# Antibody variants against rice protein Os08g0218700

The target is the uncharacterized protein Os08g0218700/LOC_Os08g12160 from Oryza sativa subsp. japonica.

Target sequence: AKEEKPVVVLPPAAAPGEAPSADAAAFVRSCCDTALQADRDGSSFCYYHLLPYAAFFEGNQVKVAEVAATILSTNLWVYVDQLRKVQGGAGKGDPNLNACVDDFSVAAGENITREALQSLGRLAAAGNGKRSKEDLENAQKWIKGVEKPYNGGIGKASGCEIGYLFTYSDDLPAQKTLGYTFDTASSLINHIKL

Starting antibody Fv, numbered sequentially along each chain: VH: EVQLVQSGAEVKKPGASVKVSCKASGYTFSDYNIHWVRQAPGQGLEWIGWINPSSGNTYYNEKFQGRATLTADTSTSTAYLELSSLRSEDTAVYYCARHSQTFTWYFDYWGQGTLVTVSS VL: DIVMTQSPDSLAVSLGERATINCKSSKSVLYSMMNKNYLAWYQQKPGQPPKLLIYWASTRESGVPDRFSGSGSGTDFTLTISSLQAEDVAVYYCQQYYKYPTFGQGTKVEIK

Modelled complex:
Amino acid sequence: AKEEKPVVVLPPAAAPGEAPSADAAAFVRSCCDTALQADRDGSSFCYYHLLPYAAFFEGNQVKVAEVAATILSTNLWVYVDQLRKVQGGAGKGDPNLNACVDDFSVAAGENITREALQSLGRLAAAGNGKRSKEDLENAQKWIKGVEKPYNGGIGKASGCEIGYLFTYSDDLPAQKTLGYTFDTASSLINHIKL
Amino acid sequence: EVQLVQSGAEVKKPGASVKVSCKASGYTFSDYNIHWVRQAPGQGLEWIGWINPSSGNTYYNEKFQGRATLTADTSTSTAYLELSSLRSEDTAVYYCARHSQTFTWYFDYWGQGTLVTVSS
Amino acid sequence: DIVMTQSPDSLAVSLGERATINCKSSKSVLYSMMNKNYLAWYQQKPGQPPKLLIYWASTRESGVPDRFSGSGSGTDFTLTISSLQAEDVAVYYCQQYYKYPTFGQGTKVEIK
């Protein structure tokens, strides 16, 4: 029999003009500040972009990480689409762009992304002290895979030099968001307690 | 504590080359690009380019393409700028600077600067 | 390239008074999805390298006094020193990092 896999989708965001409860907003702030305390811009991004989902979290730090990871996966897919468009147009024949398309396409792979999000879903459903180490490691492995092209421009072992992509900044609007969504998801996942 | 310590002042004749060093400490050198920025006397700041110390990849402002060479030695945590075919208008203070890791190129740490004087 | 233009080129301000420096970019440096302006301000005292004051147009770097504030969005930005101190005599530069870095020409601030 086919194994049923958890589906991770974004919960509804708060309606325009709807404020979250003070307790729900404070929880998001606490999660973001704890995970990103050394990076004030990153913590602000985390809070501002997760706040619309505050009612969903219900004091569960893993739900915060799950939403952040879902946003990252969406942005990563959009970014790969933008890279491929540039590769077929203004960037045709650029070997660094080709390397970046390859590296980000691997990171955005359907199977590895689905496995990571399903692992986060199981972690969110489990109670404290009952969370699987293997599920956390799967999510962390996914983050490490995304890190290579993201941090490759800073000199880790990646073929993609993201610094060269500034040539195409006007055609790659998702690039600026991707760094922040990566930092948010990575930090929240790495602060999950089993 | 993050520090970028540059080599001392240089006096050169037109047509010569100069090589300025920038030794980094207090952080993992290979994790950050090093940028070079110059400032002619009484003038503003002009970006020259960057180097990724881990990969050796470089990018140059078009104005300096073909004359500037950026290198890095990870074993000594030192970045280098070499500028060739020097002219009097290359007289400037040359700075190295470190960028943030988050796709942002504002410069949180700067070297003390190296005066290069090009005169007959 | 994104050209950064500052005004005025110099200004003299009495101690304790407000200093206002403007910076205009030739193209927007706003990432509207995040409402983030890719703009930094630096202070450079004579004989010293530039020192980061403000990034993201309005975020003060750690250790920078509260009297320094940045504002603006898109193409028009302002650095304000609310109560000028003697140690604030310097040249101030804006810089965009939306693309490869470019700097304004600088604004010299002096005591009147």
């Amino acid at each position: 029999a086919k194994e049923e896999k958890p589906v991770v989708v974004l919960p509804p965001a708060a309606a325009p003009g709807e404020a979250p409860s003070a307790d729900a907003a404070a929880f998001v702030r606490s999660c973001c500040d704890t995970a990103l305390q050394a990076d004030r811009d990153g913590s602000s991004f985390c809070y501002y972009h997760l706040l619309p989902y505050a009612a969903f979290f219900e004091g569960n730090q893993v739900k915060v990480a799950e939403v952040a990871a879902t946003i990252l996966s969406t942005n990563l897919w959009v970014y790969v689409d933008q890279l491929r468009k540039v590769q077929g147009g203004a960037g045709k024949g650029d070997p660094n762009l080709n390397a970046c398309v390859d590296d980000f396409s691997v990171a955005a792979g359907e199977n590895i992304t689905r496995e990571a999000l399903q692992s986060l879903g199981r972690l969110a459903a489990a109670g404290n002290g009952k969370r699987s180490k293997e599920d956390l490691e799967n999510a962390q492995k996914w983050i490490k895979g995304v890190e290579k092209p993201y941090n490759g421009g800073i000199g880790k072992a990646s073929g993609c030099e993201i610094g060269y992509l500034f040539t195409y900044s006007d055609d790659l609007p998702a690039q600026k968001t991707l760094g922040y969504t990566f930092d948010t998801a990575s930090s929240l996942i790495n602060h999950i307690k089993l | 504590e993050v520090q970028l310590v540059q080599s001392g002042a240089e006096v050169k004749k037109p047509g010569a080359s100069v090589k300025v060093s920038c030794k980094a400490s207090g952080y993992t050198f290979s994790d950050y690009n090093i940028h070079w920025v110059r400032q002619a006397p009484g003038q503003g700041l002009e970006w020259i380019g960057w180097i990724n110390p881990s990969s050796g990849n470089t990018y140059y402002n078009e104005k300096f393409q073909g004359r500037a060479t950026l290198t890095a030695d990870t074993s000594t945590s030192t970045a280098y700028l070499e500028l060739s075919s020097l002219r009097s208008e290359d007289t400037a203070v040359y700075y190295c600077a470190r960028h943030s890791q988050t796709f942002t190129w504002y410069f949180d740490y700067w070297g003390q600067g190296t005066l290069v004087t090009v005169s007959s | 390239d994104i050209v950064m233009t500052q005004s005025p080129d110099s200004l003299a301000v009495s101690l304790g008074e407000r200093a206002t420096i403007n910076c205009k970019s030739s193209k927007s440096v706003l990432y509207s999805m995040m409402n983030k302006n890719y703009l930094a301000w630096y202070q450079q005292k004579p004989g010293q390298p530039p020192k980061l004051l403000i990034y993201w147009a309005s975020t003060r770097e750690s250790g920078v006094p509260d009297r320094f504030s940045g504002s603006g969005s898109g193409t028009d930005f302002t650095l304000t020193i609310s109560s000028l101190q003697a140690e604030d005599v310097a040249v101030y530069y804006c810089q965009q990092y939306y693309k490869y870095p470019t700097f304004g020409q600088g604004t010299k601030v002096e005591i009147k």

All structures and binding effects described here, however plausible, are computed predictions and have not been measured.

## 1. VL M33L and VL W56N

Problem: What consequence do VL M33L and VL W56N have for binding to the target?

Solution: Predicted binding becomes far weaker, so the starting design stays. In CDR-L2, VL W56 packs against target D41 and Y180 and hydrogen-bonds to both, while VL M33 has no stable partner. The candidate cannot be placed reliably on the target. Losing the broad tryptophan ring is the likelier cause, although neither change is tested alone.

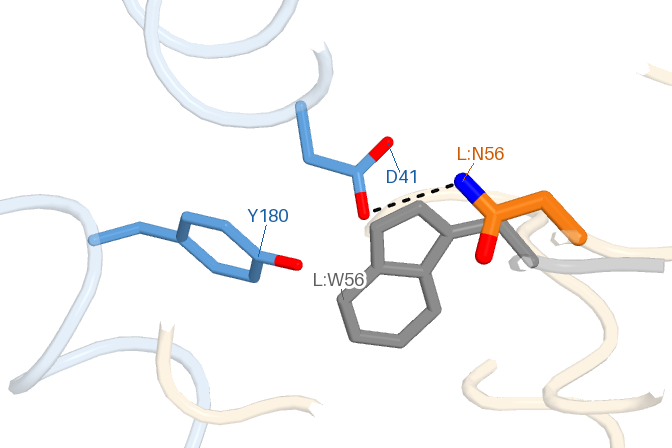
VL W56N beside target D41 and Y180, with the old side chain gray, the new one orange and target residues blue. In every panel, a dashed line is a polar contact in that particular model; the discussion ignores those that don't recur across predictions.

## 2. VH Y106R and VL M33D

Problem: Do VH Y106R and VL M33D undermine what the starting design already does well?

Solution: No, the candidate is predicted to keep pace, but it is not adopted. In CDR-H3, VH Y106 only grazes target D41, whereas arginine forms a salt bridge with it and a hydrogen bond to target Y180. VL D33, like the methionine, finds no lasting contact. Hydrogen bonds appear elsewhere, but VL W56 stops packing against target D41, so gains and losses may cancel.

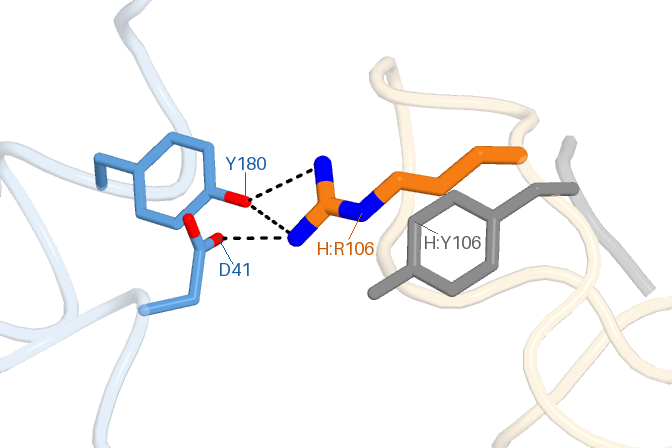
VH Y106R with target D41 and Y180.

## 3. VH T104V and VL M33E

Problem: Do VH T104V and VL M33E cost us anything in binding?

Solution: No, predicted binding improves, and this becomes the best design so far. Neither threonine nor valine at VH 104 makes a steady target contact here, and VL E33 in CDR-L1 merely brushes target Y48 and H49. These contacts do not explain the gain, and neither change can take sole credit.

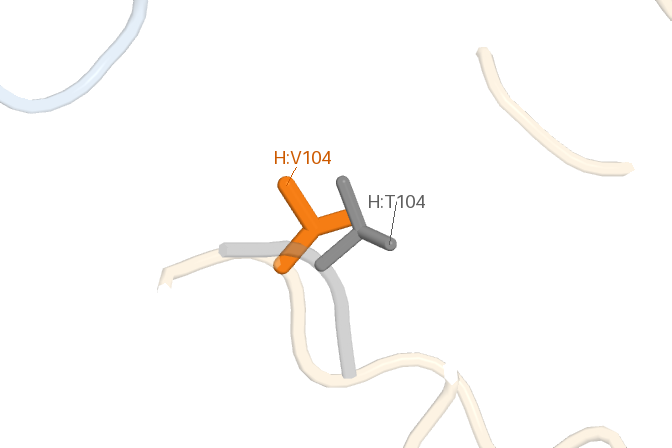
VH T104V, with no target residue near enough to be drawn.

## 4. VH S55G and VL E33M

Problem: What do VH S55G and VL E33M do to binding?

Solution: Modelled binding weakens greatly, and both changes are dropped. VH S55 in CDR-H2 hydrogen-bonds to target E161, and glycine has no hydroxyl to offer. No dependable complex emerges. The missing bond may matter, but so may the return to methionine at VL 33.

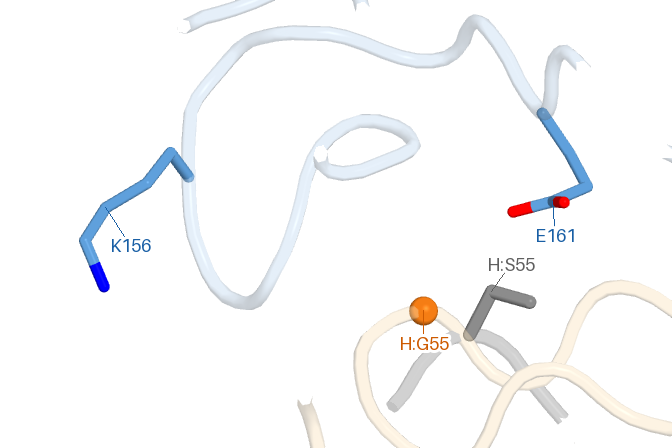
VH S55G near target K156 and E161.

## 5. VL M34Y

Problem: Does VL M34Y undermine the best design so far?

Solution: No, it keeps pace in the prediction, and methionine is retained. Tyrosine at this CDR-L1 position lies against the same helical target residues, F45, H49 and T177. Elsewhere, the VL Y98 backbone gains a hydrogen bond to target S169, VL W56 loses its bond to target Y180, and VH D31 approaches the like-charged target E147. The ring seems to bring no net benefit.

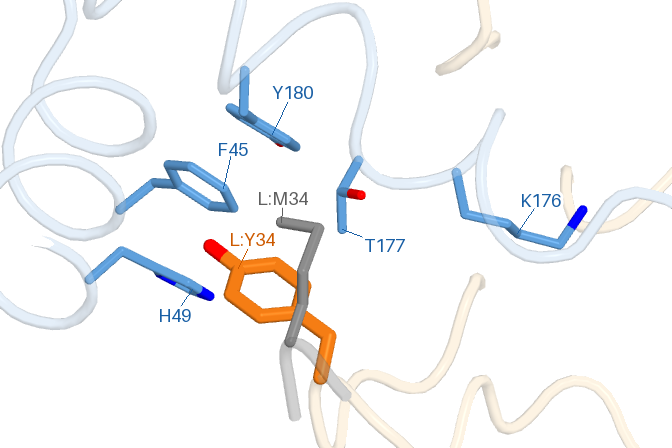
VL M34Y among target F45, H49, K176, T177 and Y180.

## 6. VH N57I

Problem: Does VH N57I cost us any binding?

Solution: Yes, the predicted loss is large, so asparagine stays. VH N57 in CDR-H2 hydrogen-bonds to target E161 and packs against target E161 and Y164. With isoleucine, the binding arrangement is uncertain. This change stands alone, and it probably fails because a branched, nonpolar side chain cannot donate a hydrogen bond to the carboxylate.

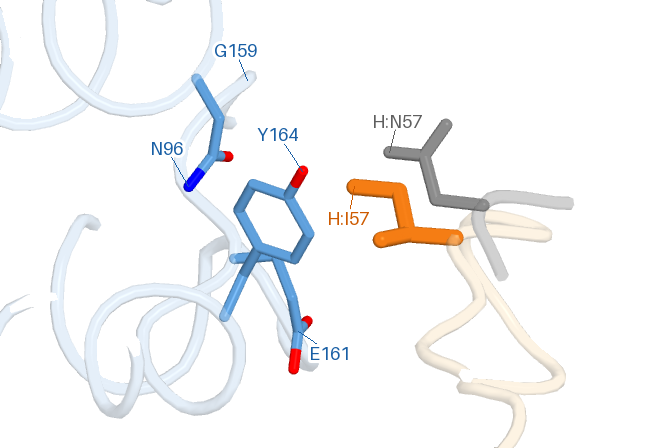
VH N57I with target N96, G159, E161 and Y164.

## 7. VL E33M and VL Y98L

Problem: What consequence do VL E33M and VL Y98L have for binding?

Solution: Binding is expected to be much weaker, and neither change is kept. VL Y98 in CDR-L3 rests against target K176 and hydrogen-bonds to it through its own backbone. Leucine could make that bond in principle, so any harm may come from losing the ring's packing or its support of the loop. The candidate has no trustworthy placement, and VL E33M may share the blame.

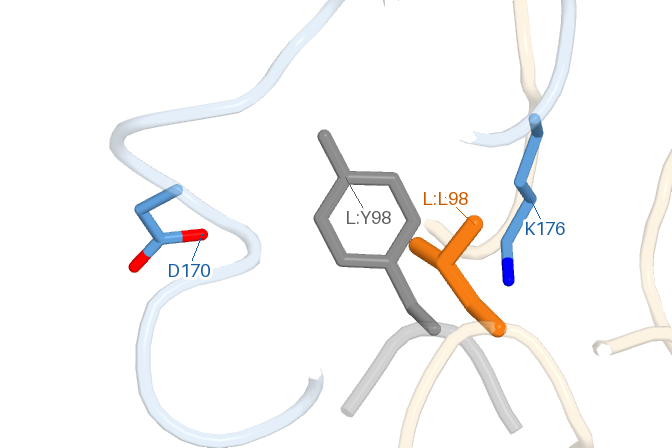
VL Y98L beside target D170 and K176.

## 8. VH S55A and VL E33M

Problem: Do VH S55A and VL E33M undermine what the best design so far does well?

Solution: Yes, predicted binding falls sharply, and the candidate is set aside. Its position on the target is unresolved. Alanine is less flexible than glycine but equally unable to replace the serine's hydrogen bond to target E161. Both results fit a need for that hydroxyl, yet both candidates also carry VL E33M, so the cause remains open.

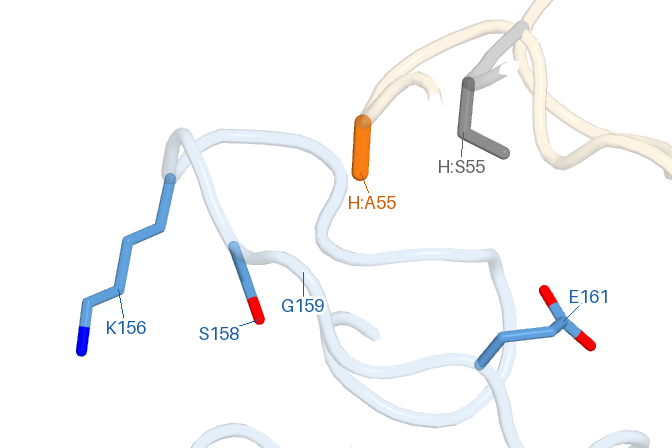
VH S55A near target K156, S158, G159 and E161.

## 9. VL M34W

Problem: Is there a binding cost to VL M34W?

Solution: No, it gains predicted binding and is carried forward. Methionine contacts target F45, H49 and T177, while tryptophan covers target F45, Y48, T177 and Y180. Tyrosine brought no gain, so an aromatic ring alone appears insufficient. The larger indole probably helps by reaching target Y48 and Y180, even though VL W56 again loses its hydrogen bond to the latter.

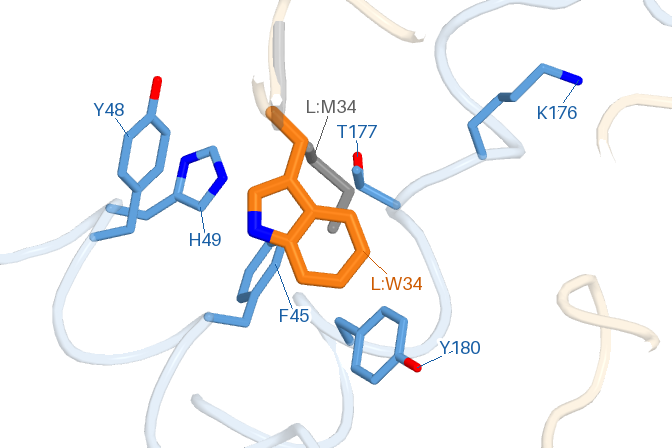
VL M34W among target F45, Y48, H49, K176, T177 and Y180.

## 10. VH W105F and VL N35E

Problem: How do VH W105F and VL N35E affect binding?

Solution: Computed binding is about unchanged, and the pair is not adopted. VH W105 in CDR-H3 packs against target G163 and F166, and the smaller phenylalanine keeps only F166. In CDR-L1, glutamate at VL 35 turns a glancing contact with target Y48 into packing and a hydrogen bond. One change may offset the other.

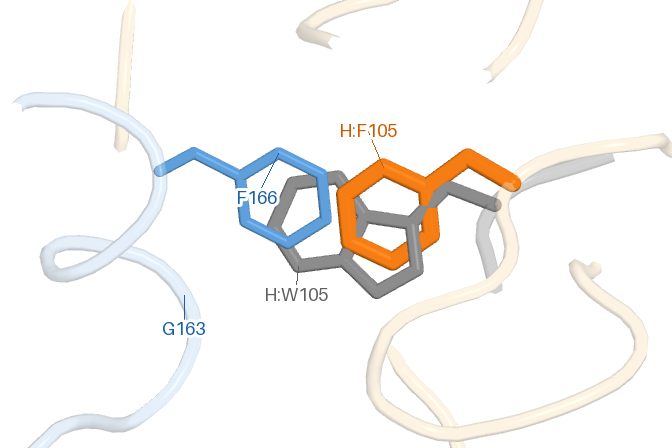
VH W105F with target G163 and F166.

## 11. VH Q101H and VH T102I

Problem: Do VH Q101H and VH T102I undermine the best design so far?

Solution: No, they are predicted to build on it, and both CDR-H3 changes are kept. Histidine preserves glutamine's hydrogen bond to target D183 and its packing against target Y180, and it also reaches target G179. Isoleucine gives up threonine's hydrogen bond to the backbone of target Y150 but still lies against target Y150 and I162. A flat ring may fit well over glycine, and a hydrocarbon side chain may suit those largely nonpolar neighbours, but the two effects cannot be separated.

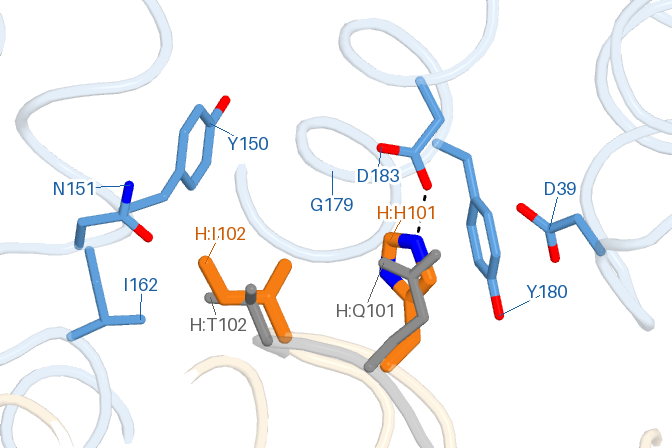
VH Q101H and VH T102I with target residues including Y150, I162, G179, Y180 and D183.

## 12. VH W105V and VL Y98E

Problem: Do VH W105V and VL Y98E cost us anything in binding?

Solution: Yes, a great deal of predicted binding is lost, and both are discarded. The changes remove the VH ring that covers target G163 and F166 and the VL ring beside target K176. Glutamate might in principle pair with that lysine, but no credible complex is obtained. Lost aromatic packing at either position is a plausible cause.

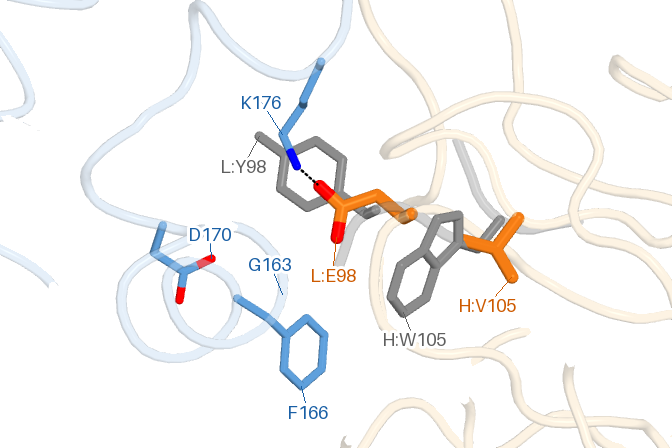
VL Y98E and VH W105V with target G163, F166, D170 and K176.

## 13. VL K99R

Problem: What consequence does VL K99R have for binding?

Solution: Essentially none is predicted, so lysine stays. Arginine at this CDR-L3 position keeps the salt bridge to target D170 but not the packing against target S169. Elsewhere, VH S54 gains contacts with target N151 and I154, while VH D108 loses its salt bridge to target R40. Either positive side chain seems to serve.

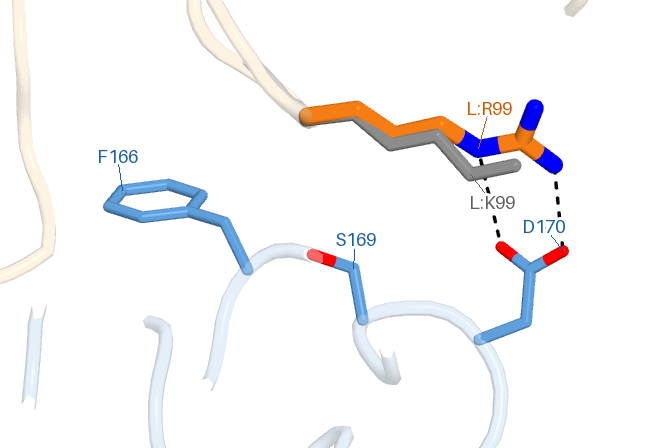
VL K99R near target F166, S169 and D170.

## 14. VH F103V and VL W34R

Problem: Do VH F103V and VL W34R undermine what the best design so far does well?

Solution: Yes, modelled binding is far weaker, and neither is kept. Valine in CDR-H3 still meets target I162, F166 and Q175, though it is smaller than phenylalanine. Arginine hydrogen-bonds to target H49 and packs against it and target T177, but loses target F45, Y48 and Y180. The antibody shifts, and VH H101 loses its bond to target D183. Uncovering the aromatic patch is a likely cause, though the valine may contribute.

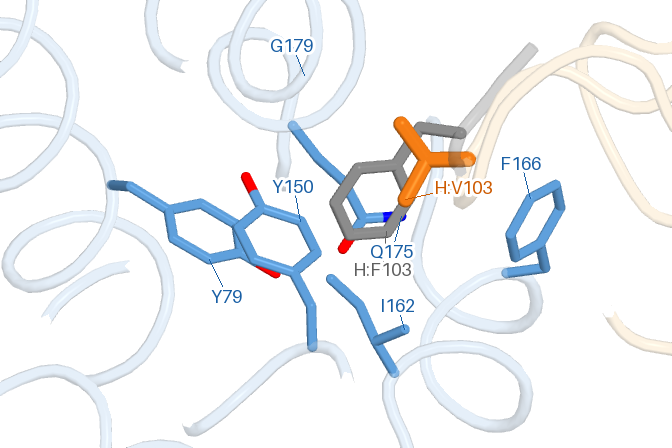
VH F103V among target Y79, Y150, I162, F166, Q175 and G179.

## The best design overall

Candidate 11 ranks highest, with predicted binding far better than the start and a confidently modelled interface. It carries VH Q101H, T102I and T104V, together with VL M33E and M34W.

Final sequence: VH: EVQLVQSGAEVKKPGASVKVSCKASGYTFSDYNIHWVRQAPGQGLEWIGWINPSSGNTYYNEKFQGRATLTADTSTSTAYLELSSLRSEDTAVYYCARHSHIFVWYFDYWGQGTLVTVSS VL: DIVMTQSPDSLAVSLGERATINCKSSKSVLYSEWNKNYLAWYQQKPGQPPKLLIYWASTRESGVPDRFSGSGSGTDFTLTISSLQAEDVAVYYCQQYYKYPTFGQGTKVEIK

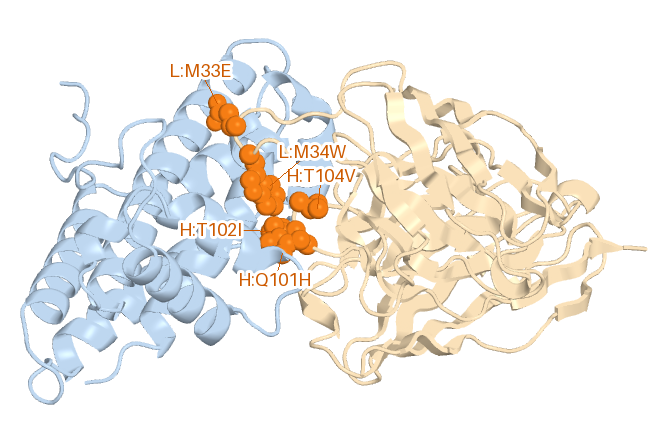
The whole final complex, with the target pale blue, the binder pale orange and side chains that differ from the start as orange spheres.

## What this target wants from a binder

The predictions favor large aromatic side chains against the target's helices. The clearest case is VL 34, where tryptophan outranks methionine and tyrosine and, in the final model, spans target F45, Y48, H49, T177 and Y180. Paired changes give less direct support for VL W56 by target D41 and Y180, VL Y98 by target K176, and VH F103 and W105 around target F166. Phenylalanine may be tolerated at VH 105.

The target's acidic residues call for polar partners. VH N52, S55 and N57 hydrogen-bond to target E161, with the firmest evidence for VH N57. VH H101 bonds to target D183, and lysine or arginine at VL 99 pairs with target D170.

The predictions also favor keeping two pairs of changes intact. VH H101 comes with the nonpolar VH I102 against target Y150 and I162. VL E33 comes with VH V104, which touches target Y180 in the final model.

They argue against removing hydrogen-bond donors around target E161, replacing the interface's aromatic rings with small or charged side chains, and possibly restoring methionine at VL 33. An added salt bridge or hydrogen bond does not by itself ensure better predicted binding.